A nanobody against Archaeoglobus fulgidus archease

The binder, a nanobody, covered a highly charged surface of archease from Archaeoglobus fulgidus, where a short loop ran into a group of strands. Acidic and basic side chains lay there alongside an isoleucine and a stretch of accessible backbone. All structures and binding effects described here were predicted by computation, not measured.

Target sequence: MKYRFIDHTADIAFEVYGSNLRELFENAALAFYDAFVDTSGIGIEREVGVECEGEDVEITLYRWLNELLYLFDTEFFAAKDVEVEVEEGDGVKASGKLRGGRFSAEMVKVEPKAITLHKFRVEKTDKGYVAFVVVDI

Starting binder sequence: QVQLQESGGGLVQPGGSLRLSCAASGFTDSEDTSSWVRQAPGEGREWVSSIFWSDGKPYYADSVKGRFTIARDNVKNTLYLLMDSLKSDDTAVYYCARTAFSGDGTIRAYWGQGTQVTVSS

The predicted pose of the binder on its target:
Amino acid sequence: MKYRFIDHTADIAFEVYGSNLRELFENAALAFYDAFVDTSGIGIEREVGVECEGEDVEITLYRWLNELLYLFDTEFFAAKDVEVEVEEGDGVKASGKLRGGRFSAEMVKVEPKAITLHKFRVEKTDKGYVAFVVVDI
Amino acid sequence: QVQLQESGGGLVQPGGSLRLSCAASGFTDSEDTSSWVRQAPGEGREWVSSIFWSDGKPYYADSVKGRFTIARDNVKNTLYLLMDSLKSDDTAVYYCARTAFSGDGTIRAYWGQGTQVTVSS
């Protein structure tokens, strides 16, 4: 299971799973687009590169999701194929290759406003990583 | 100036095959993606297939997977669409589209004039 949506009264919440950080970041992107866009009618016609970094996994994943929100708002871009490389050293760096296309207003399920820090967390488990994310709408 | 010219369309029976070609000129090394898009009478445009410059990886719409093959010849600067097992639902004008980076760094899309494919018994 890559991700699951969680019942929430006011916002969109989801858990994201990955056996490693690459999968965690890839699945976070897939969860984001599935939450907000019906991608079934979108062609894979464009590639967008995304890079972000932070002191730890949580900060970097938060910045990663904010980059996706930025693309959603400014480029009307939704990815259907996502490849991410994650490098760990003194901090964490994520480099993504996102392929997809432009969505139109009728394809939007609900408008995301902000990635919140409310209950935002990444936990290491015996099976890898789990992240909890809440997006204001 | 970037120019795209499609050819190879025509009338074919169901189950038949066609090869579409798209000759391109005026492109620089800043190309990004080459695509085929089709439009049936009275319908909106439908993405068919794309191939990316950086890795040559192809993508297909579900409606054409297993029947169509996208390919490119970088020496001839030509994009192809090999269409097999054609159905009446494949009847459309097929457009070649390419994206490229302009000299100012913006991404621009270029379209050909289209070639008609008609599948009828």

Residues are numbered sequentially along each chain, not by an antibody scheme. Of the binder's three variable loops (CDRs), CDR2 made most of the starting contacts. Its Ser50 hydrogen-bonded to the target's loop, Phe52 and Tyr59 lay against target Ile44 and Arg99, and Ser54, Asp55 and Lys57 met charged residues on the strands. Framework Trp47 rested on the target's loop, while Asp32 and Thr33 of CDR1 faced target Glu47 and Glu45. Each design was made from the best so far, called the working design, and compared with it.

Design 1. Pairing T33V in CDR1 with F52W in CDR2 gave a probable loss of predicted affinity. Valine lacked the hydroxyl that Thr33 had offered to the backbone of target Glu45, and only grazed that residue. Trp52 lost contact with target Ile44, and binder Ser54 lost its hydrogen bond to target Arg99. Binder Arg45 gained a salt bridge to target Glu45, but binder Glu31 neared the like-charged target Glu47.

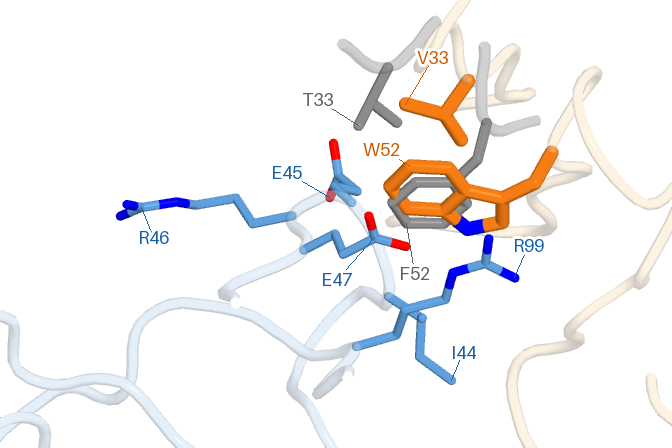
T33V and F52W beside target Ile44, Glu45, Arg46, Glu47 and Arg99, with old side chains gray, new ones orange and target residues blue. Each close-up shows one of several predicted models, with close polar atoms joined by dashes; some don't hold up in repeat predictions, and the text doesn't count them.

Design 2. T33S alone was expected to reduce affinity sharply. Thr33 had both packed against target Glu45 and hydrogen-bonded to its backbone. Serine kept the hydroxyl and dropped the methyl group, but the binder could not be placed reliably, so the contacts left the cause open.

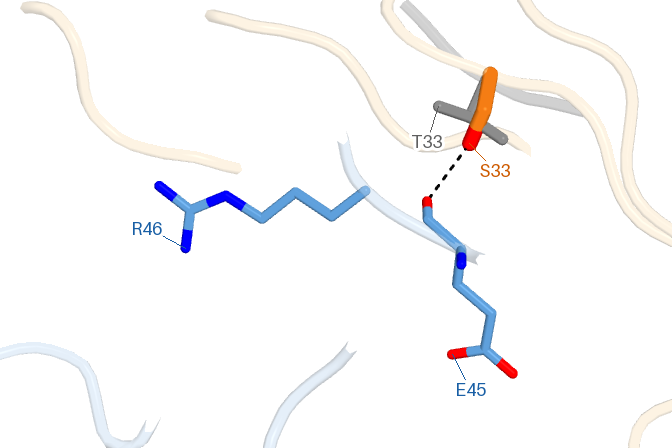
T33S with target Glu45 and Arg46.

Design 3. D32N in CDR1 brought a predicted gain and became the working design. Asp32 had held a negative charge near target Glu47, whereas the neutral, similarly sized asparagine packed against that residue and hydrogen-bonded to its backbone. Binder Ser54 also gained a hydrogen bond to it, although binder Asp55 drew near the acidic target Glu83. Replacing repulsion with a polar contact plausibly explained the gain.

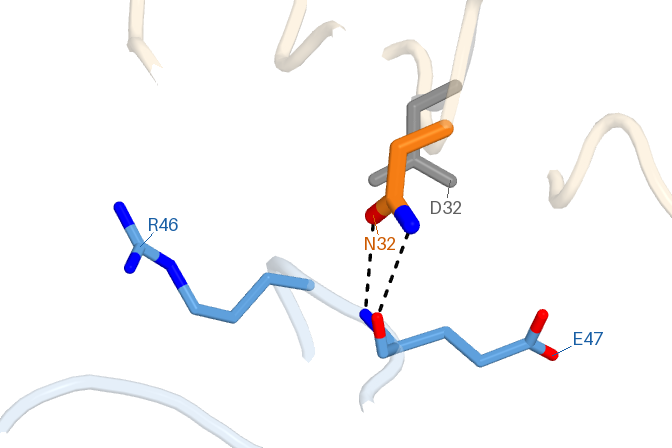
D32N beside target Arg46 and Glu47.

Design 4. F52W, now by itself, produced a large predicted loss. The larger ring touched target Glu45 instead of Glu47. Binder Asn32 lost both its contacts with target Glu47, and binder Thr33 stopped packing against target Glu45, suggesting that the extra bulk displaced neighboring CDR1.

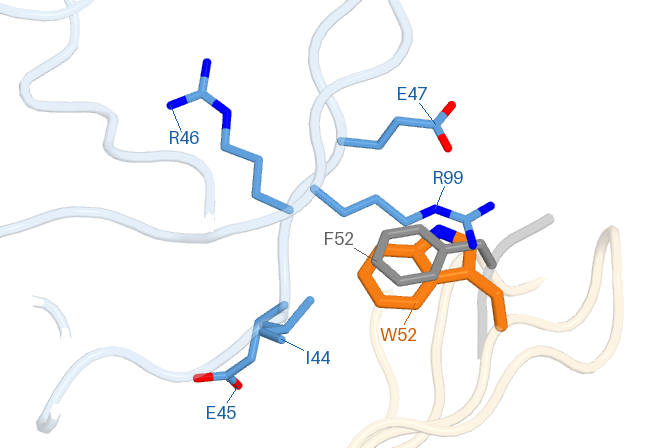
F52W among target Ile44, Glu45, Arg46, Glu47 and Arg99.

Design 5. Two CDR1 mutations, E31D and N32S, were together expected to reduce affinity. Position 31 had no stable contact before or after. Ser32 gave up asparagine's hold on target Glu47, and the bond from binder Ser54 to that residue disappeared too. This design could not apportion the loss between the mutations.

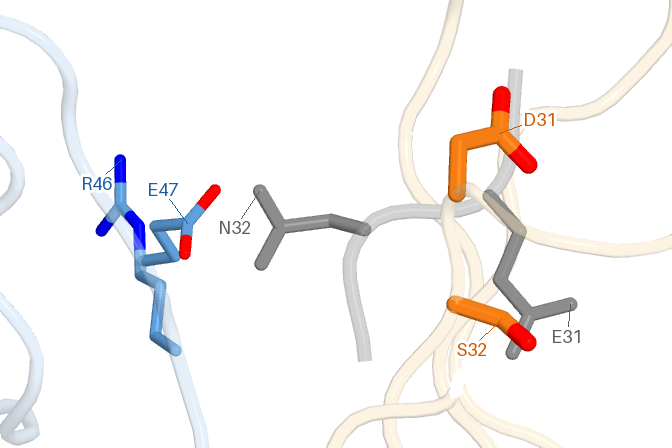
E31D and N32S with target Arg46 and Glu47.

Design 6. Taken alone, E31D also gave a predicted loss, so N32S need not have caused the previous one. Neither acid touched the target steadily, which pointed to an indirect effect. Binder Asn32 no longer packed against target Glu47, and binder Lys57 approached the like-charged target Arg99, although binder Thr99 and Ile107 gained hydrogen bonds.

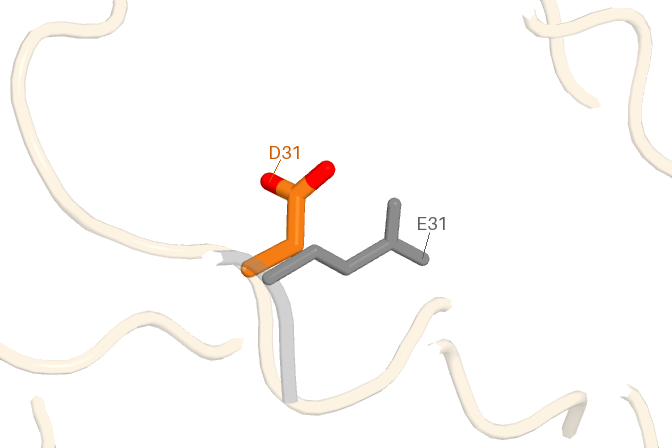
E31D, with no target residue near enough to draw.

Design 7. F52Q was expected to reduce affinity greatly. Phe52 had spread its ring across target Ile44, Arg46, Glu47 and Arg99, and with glutamine no dependable binding arrangement emerged. Long charged side chains have nonpolar stems, which a flat ring probably covered better than a flexible amide could.

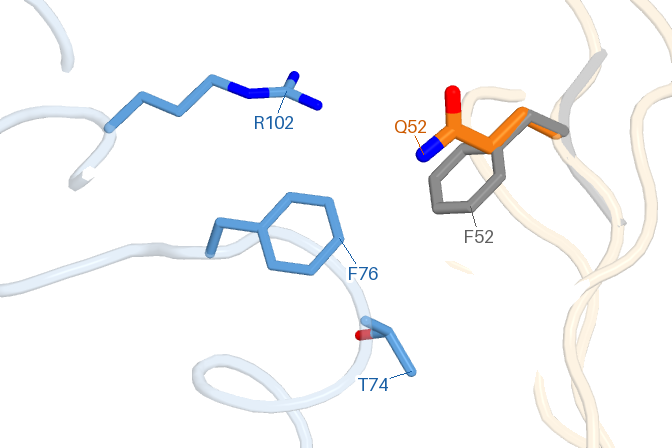
F52Q with target Thr74, Phe76 and Arg102, the old binder overlaid on the new pose.

Design 8. A predicted loss followed from D55N in CDR2. Asp55 had formed a salt bridge with target Arg99 while sitting near target Glu83; asparagine scarcely reached either. Binder Lys57 also lost its bridge to target Asp81, and CDR1 packing loosened. The substitution that helped at position 32 apparently cost more attraction here than it relieved repulsion.

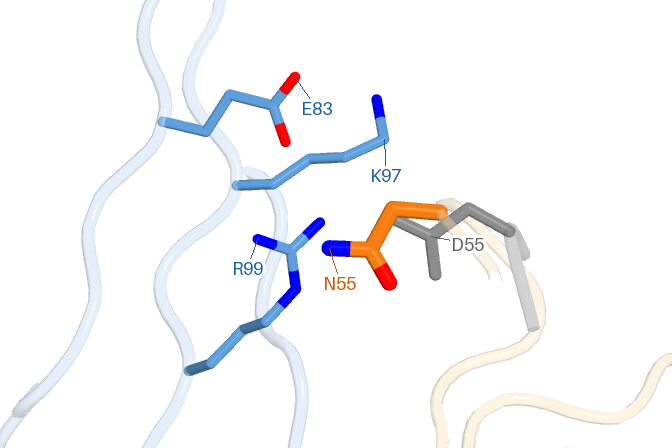
D55N near target Glu83, Lys97 and Arg99.

Design 9. S50F in CDR2 led to a large predicted loss. The small serine had hydrogen-bonded to the backbone of target Ile44. Phenylalanine had no hydroxyl for that bond and was probably too bulky for so close an approach, though the modelled complex was too uncertain to confirm this.

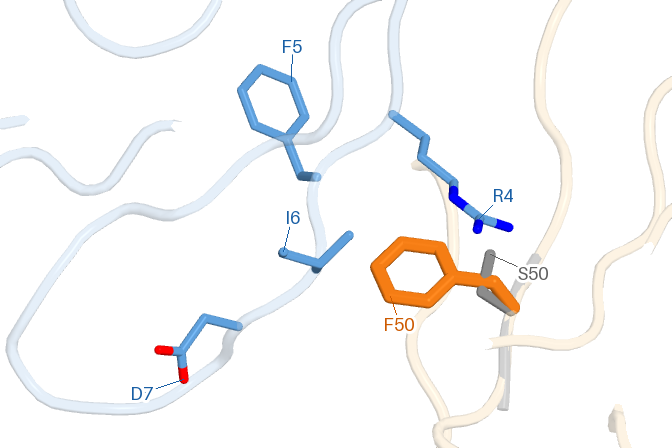
S50F with target Arg4, Phe5, Ile6 and Asp7, the old binder overlaid on the new pose.

Design 10. With Y59I in CDR2, predicted affinity fell steeply. Tyr59 had packed against target Ile44, Asp81 and Arg99 and hydrogen-bonded to the latter two. Isoleucine kept only the packing with Ile44 and Asp81, while binder Phe52 lost touch with target Arg46. The site seemed to need both tyrosine's reach and its hydroxyl.

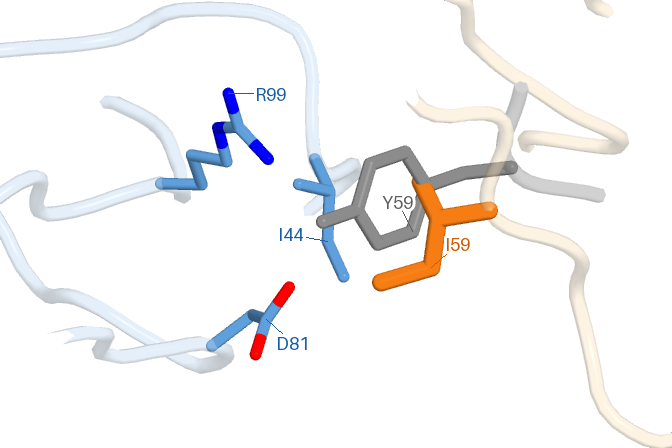
Y59I beside target Ile44, Asp81 and Arg99.

Design 11. Combining T33K with I107Y in CDR3 gave a large predicted loss. Thr33 had rested against target Glu45, and Ile107 had only brushed target Arg46, Glu47 and Val48. Both replacements were larger, but without a trustworthy complex or separate tests, neither could be singled out.

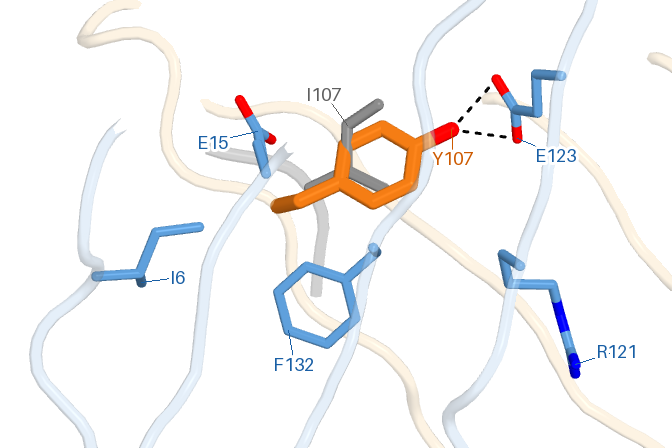
I107Y with target Ile6, Glu15, Arg121, Glu123 and Phe132, the old binder overlaid on the new pose.

Design 12. T33E was expected to reduce affinity severely. It put a longer, acidic side chain where threonine had touched target Glu45. Charge repulsion and crowding were both plausible, but the binder's position was too uncertain to show either.

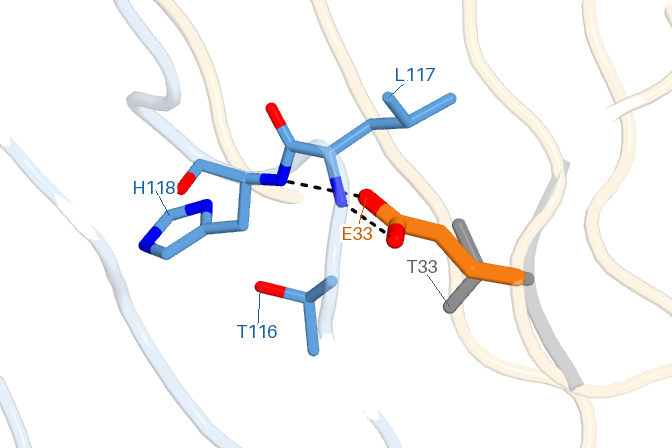
T33E with target Thr116, Leu117 and His118, the old binder overlaid on the new pose.

Design 13. N32L with I107L left predicted affinity essentially unchanged, and the working design stayed as it was. Neither leucine made a lasting contact, and binder positions 32 and 54 lost their hydrogen bonds to target Glu47. New contacts with target Glu45 may have compensated: binder Thr33 traded packing for a backbone hydrogen bond, and binder Phe52 now reached it.

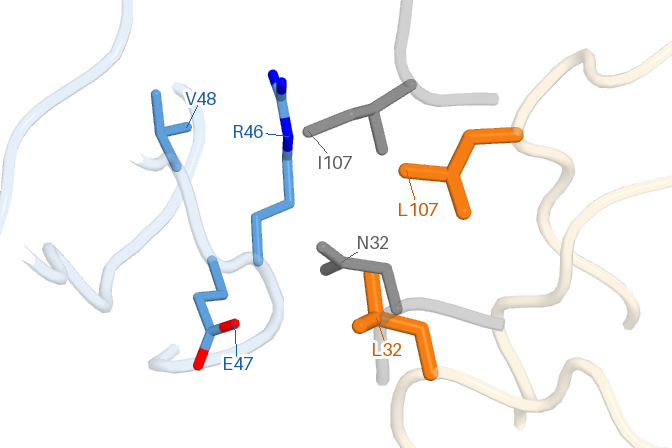
N32L and I107L with target Arg46, Glu47 and Val48.

Design 14. T33S with I107L yielded a slight predicted gain, and both joined D32N in the working design. Ser33 hydrogen-bonded to the backbone of target Glu45 in place of threonine's packing, and binder Phe52 added contact with that residue. Leu107 settled against target Arg46, which isoleucine had only skimmed. T33S had fared very poorly in design 2, so its effect seemed to depend on Asn32, Leu107 or both.

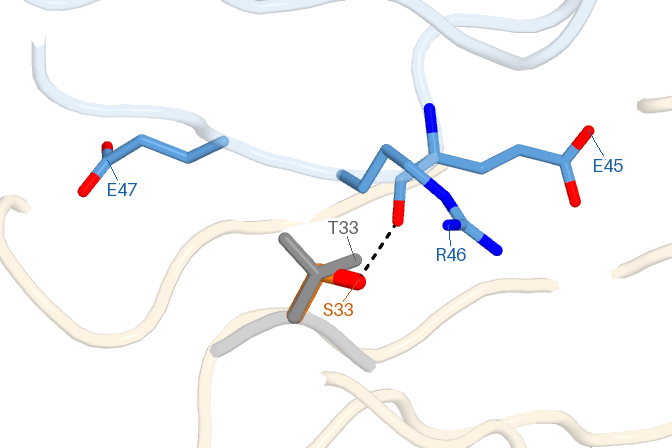
T33S beside target Glu45, Arg46 and Glu47.

Design 15. S33R was expected to reduce affinity. Arginine kept the backbone hydrogen bond to target Glu45 and added packing and a salt bridge. However, binder Asn32 lost its contacts with target Glu47, and binder Phe52 left target Glu45. The long side chain apparently cost its neighbors more than its complementary charge contributed.

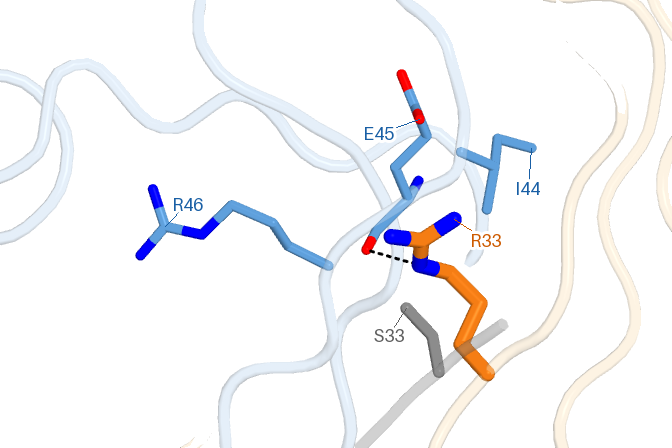
S33R near target Ile44, Glu45 and Arg46.

Design 16. The CDR2 pair F52Q and K57R produced a large predicted loss. Phe52 had covered target Ile44 through Glu47 and Arg99, and Lys57 had bridged target Asp81 and Glu83; the new binder had no reliable placement. Because F52Q alone had been very damaging, little could be learned about K57R.

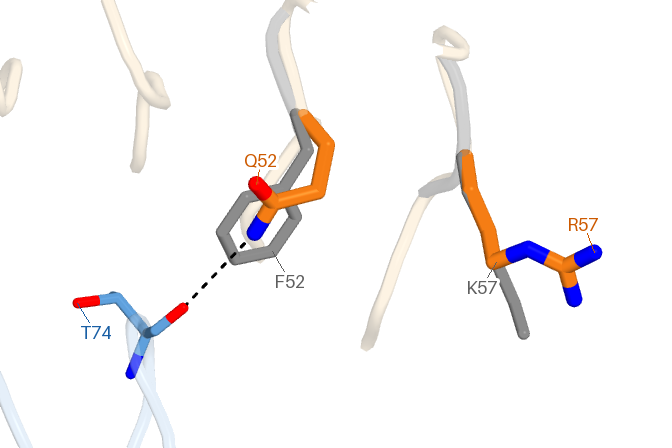
F52Q and K57R with target Thr74, the old binder overlaid on the new pose.

Design 17. A100V in CDR3 was expected to enhance affinity and entered the working design. Neither alanine nor valine touched the target consistently, so the contacts did not explain the gain. The branched side chain may have steadied the binder's own loop.

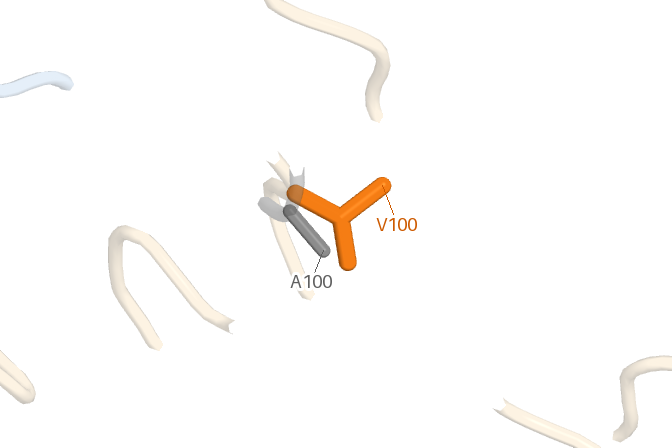
A100V, with no target residue near enough to draw.

Design 18. N32Y resulted in a predicted loss. Tyrosine retained the hydrogen bond to the backbone of target Glu47 but not asparagine's packing. Binder Phe52 and Ser54 also lost their contacts with that residue, and binder Ser33 lost its bond to target Glu45. The large ring probably disturbed this closely fitted group.

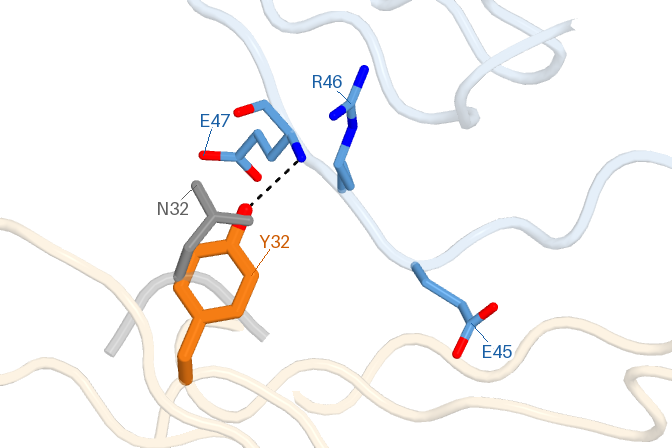
N32Y beside target Glu45, Arg46 and Glu47.

Design 19. L107D made little difference to predicted affinity, and leucine was retained. Aspartate replaced packing against target Arg46 with a salt bridge, and binder Ser35 and Phe101 gained packing contacts. Meanwhile target Glu47 lost its contacts with binder Asn32 and Ser54 and came near the acidic binder Glu31. These changes may have cancelled out.

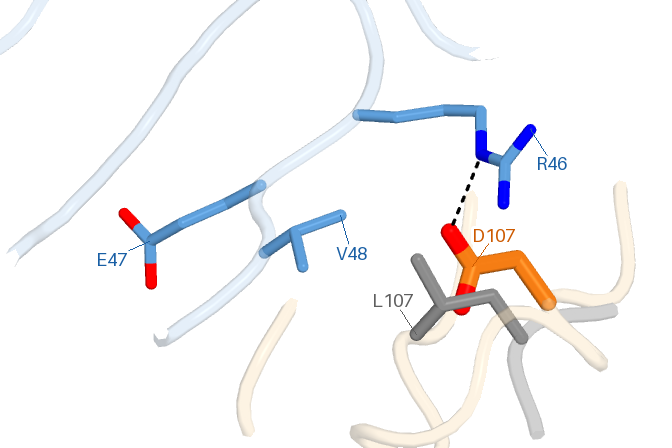
L107D with target Arg46, Glu47 and Val48.

The best overall was design 17, carrying D32N, T33S, A100V and I107L. It showed a large predicted gain over the start, and its interface was modelled with confidence.

Final binder sequence: QVQLQESGGGLVQPGGSLRLSCAASGFTDSENSSSWVRQAPGEGREWVSSIFWSDGKPYYADSVKGRFTIARDNVKNTLYLLMDSLKSDDTAVYYCARTVFSGDGTLRAYWGQGTQVTVSS

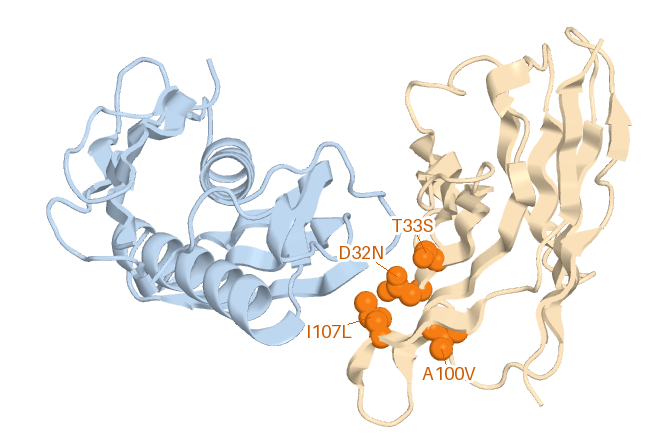
The final complex, with the target pale blue, the binder pale orange and side chains that differ from the start as orange spheres.

Against this target, the predictions favored an interface built on CDR2. That meant a small serine at 50 for the backbone of target Ile44, phenylalanine at 52 across target Ile44 through Glu47 and Arg99, and tyrosine at 59 to pack and hydrogen-bond with target Asp81 and Arg99. Around these, binder Asp55 paired with target Lys97 and Arg99, and binder Lys57 with target Asp81 and Glu83. Binder Trp47 and Ser54 added contacts but were never varied.

In CDR1, the predictions favored modest, neutral side chains that hydrogen-bonded to the target's backbone: asparagine at 32 and threonine or serine at 33, with serine succeeding only alongside Asn32 and Leu107. In CDR3, they preferred valine to alanine at 100 and accepted leucine or aspartate at 107. They argued against aspartate at 31 or 32, tyrosine at 32, long charged residues at 33, bulk at 50, neutralizing Asp55, and replacing Phe52 or Tyr59. New salt bridges brought no predicted gain when neighboring contacts were lost along the way.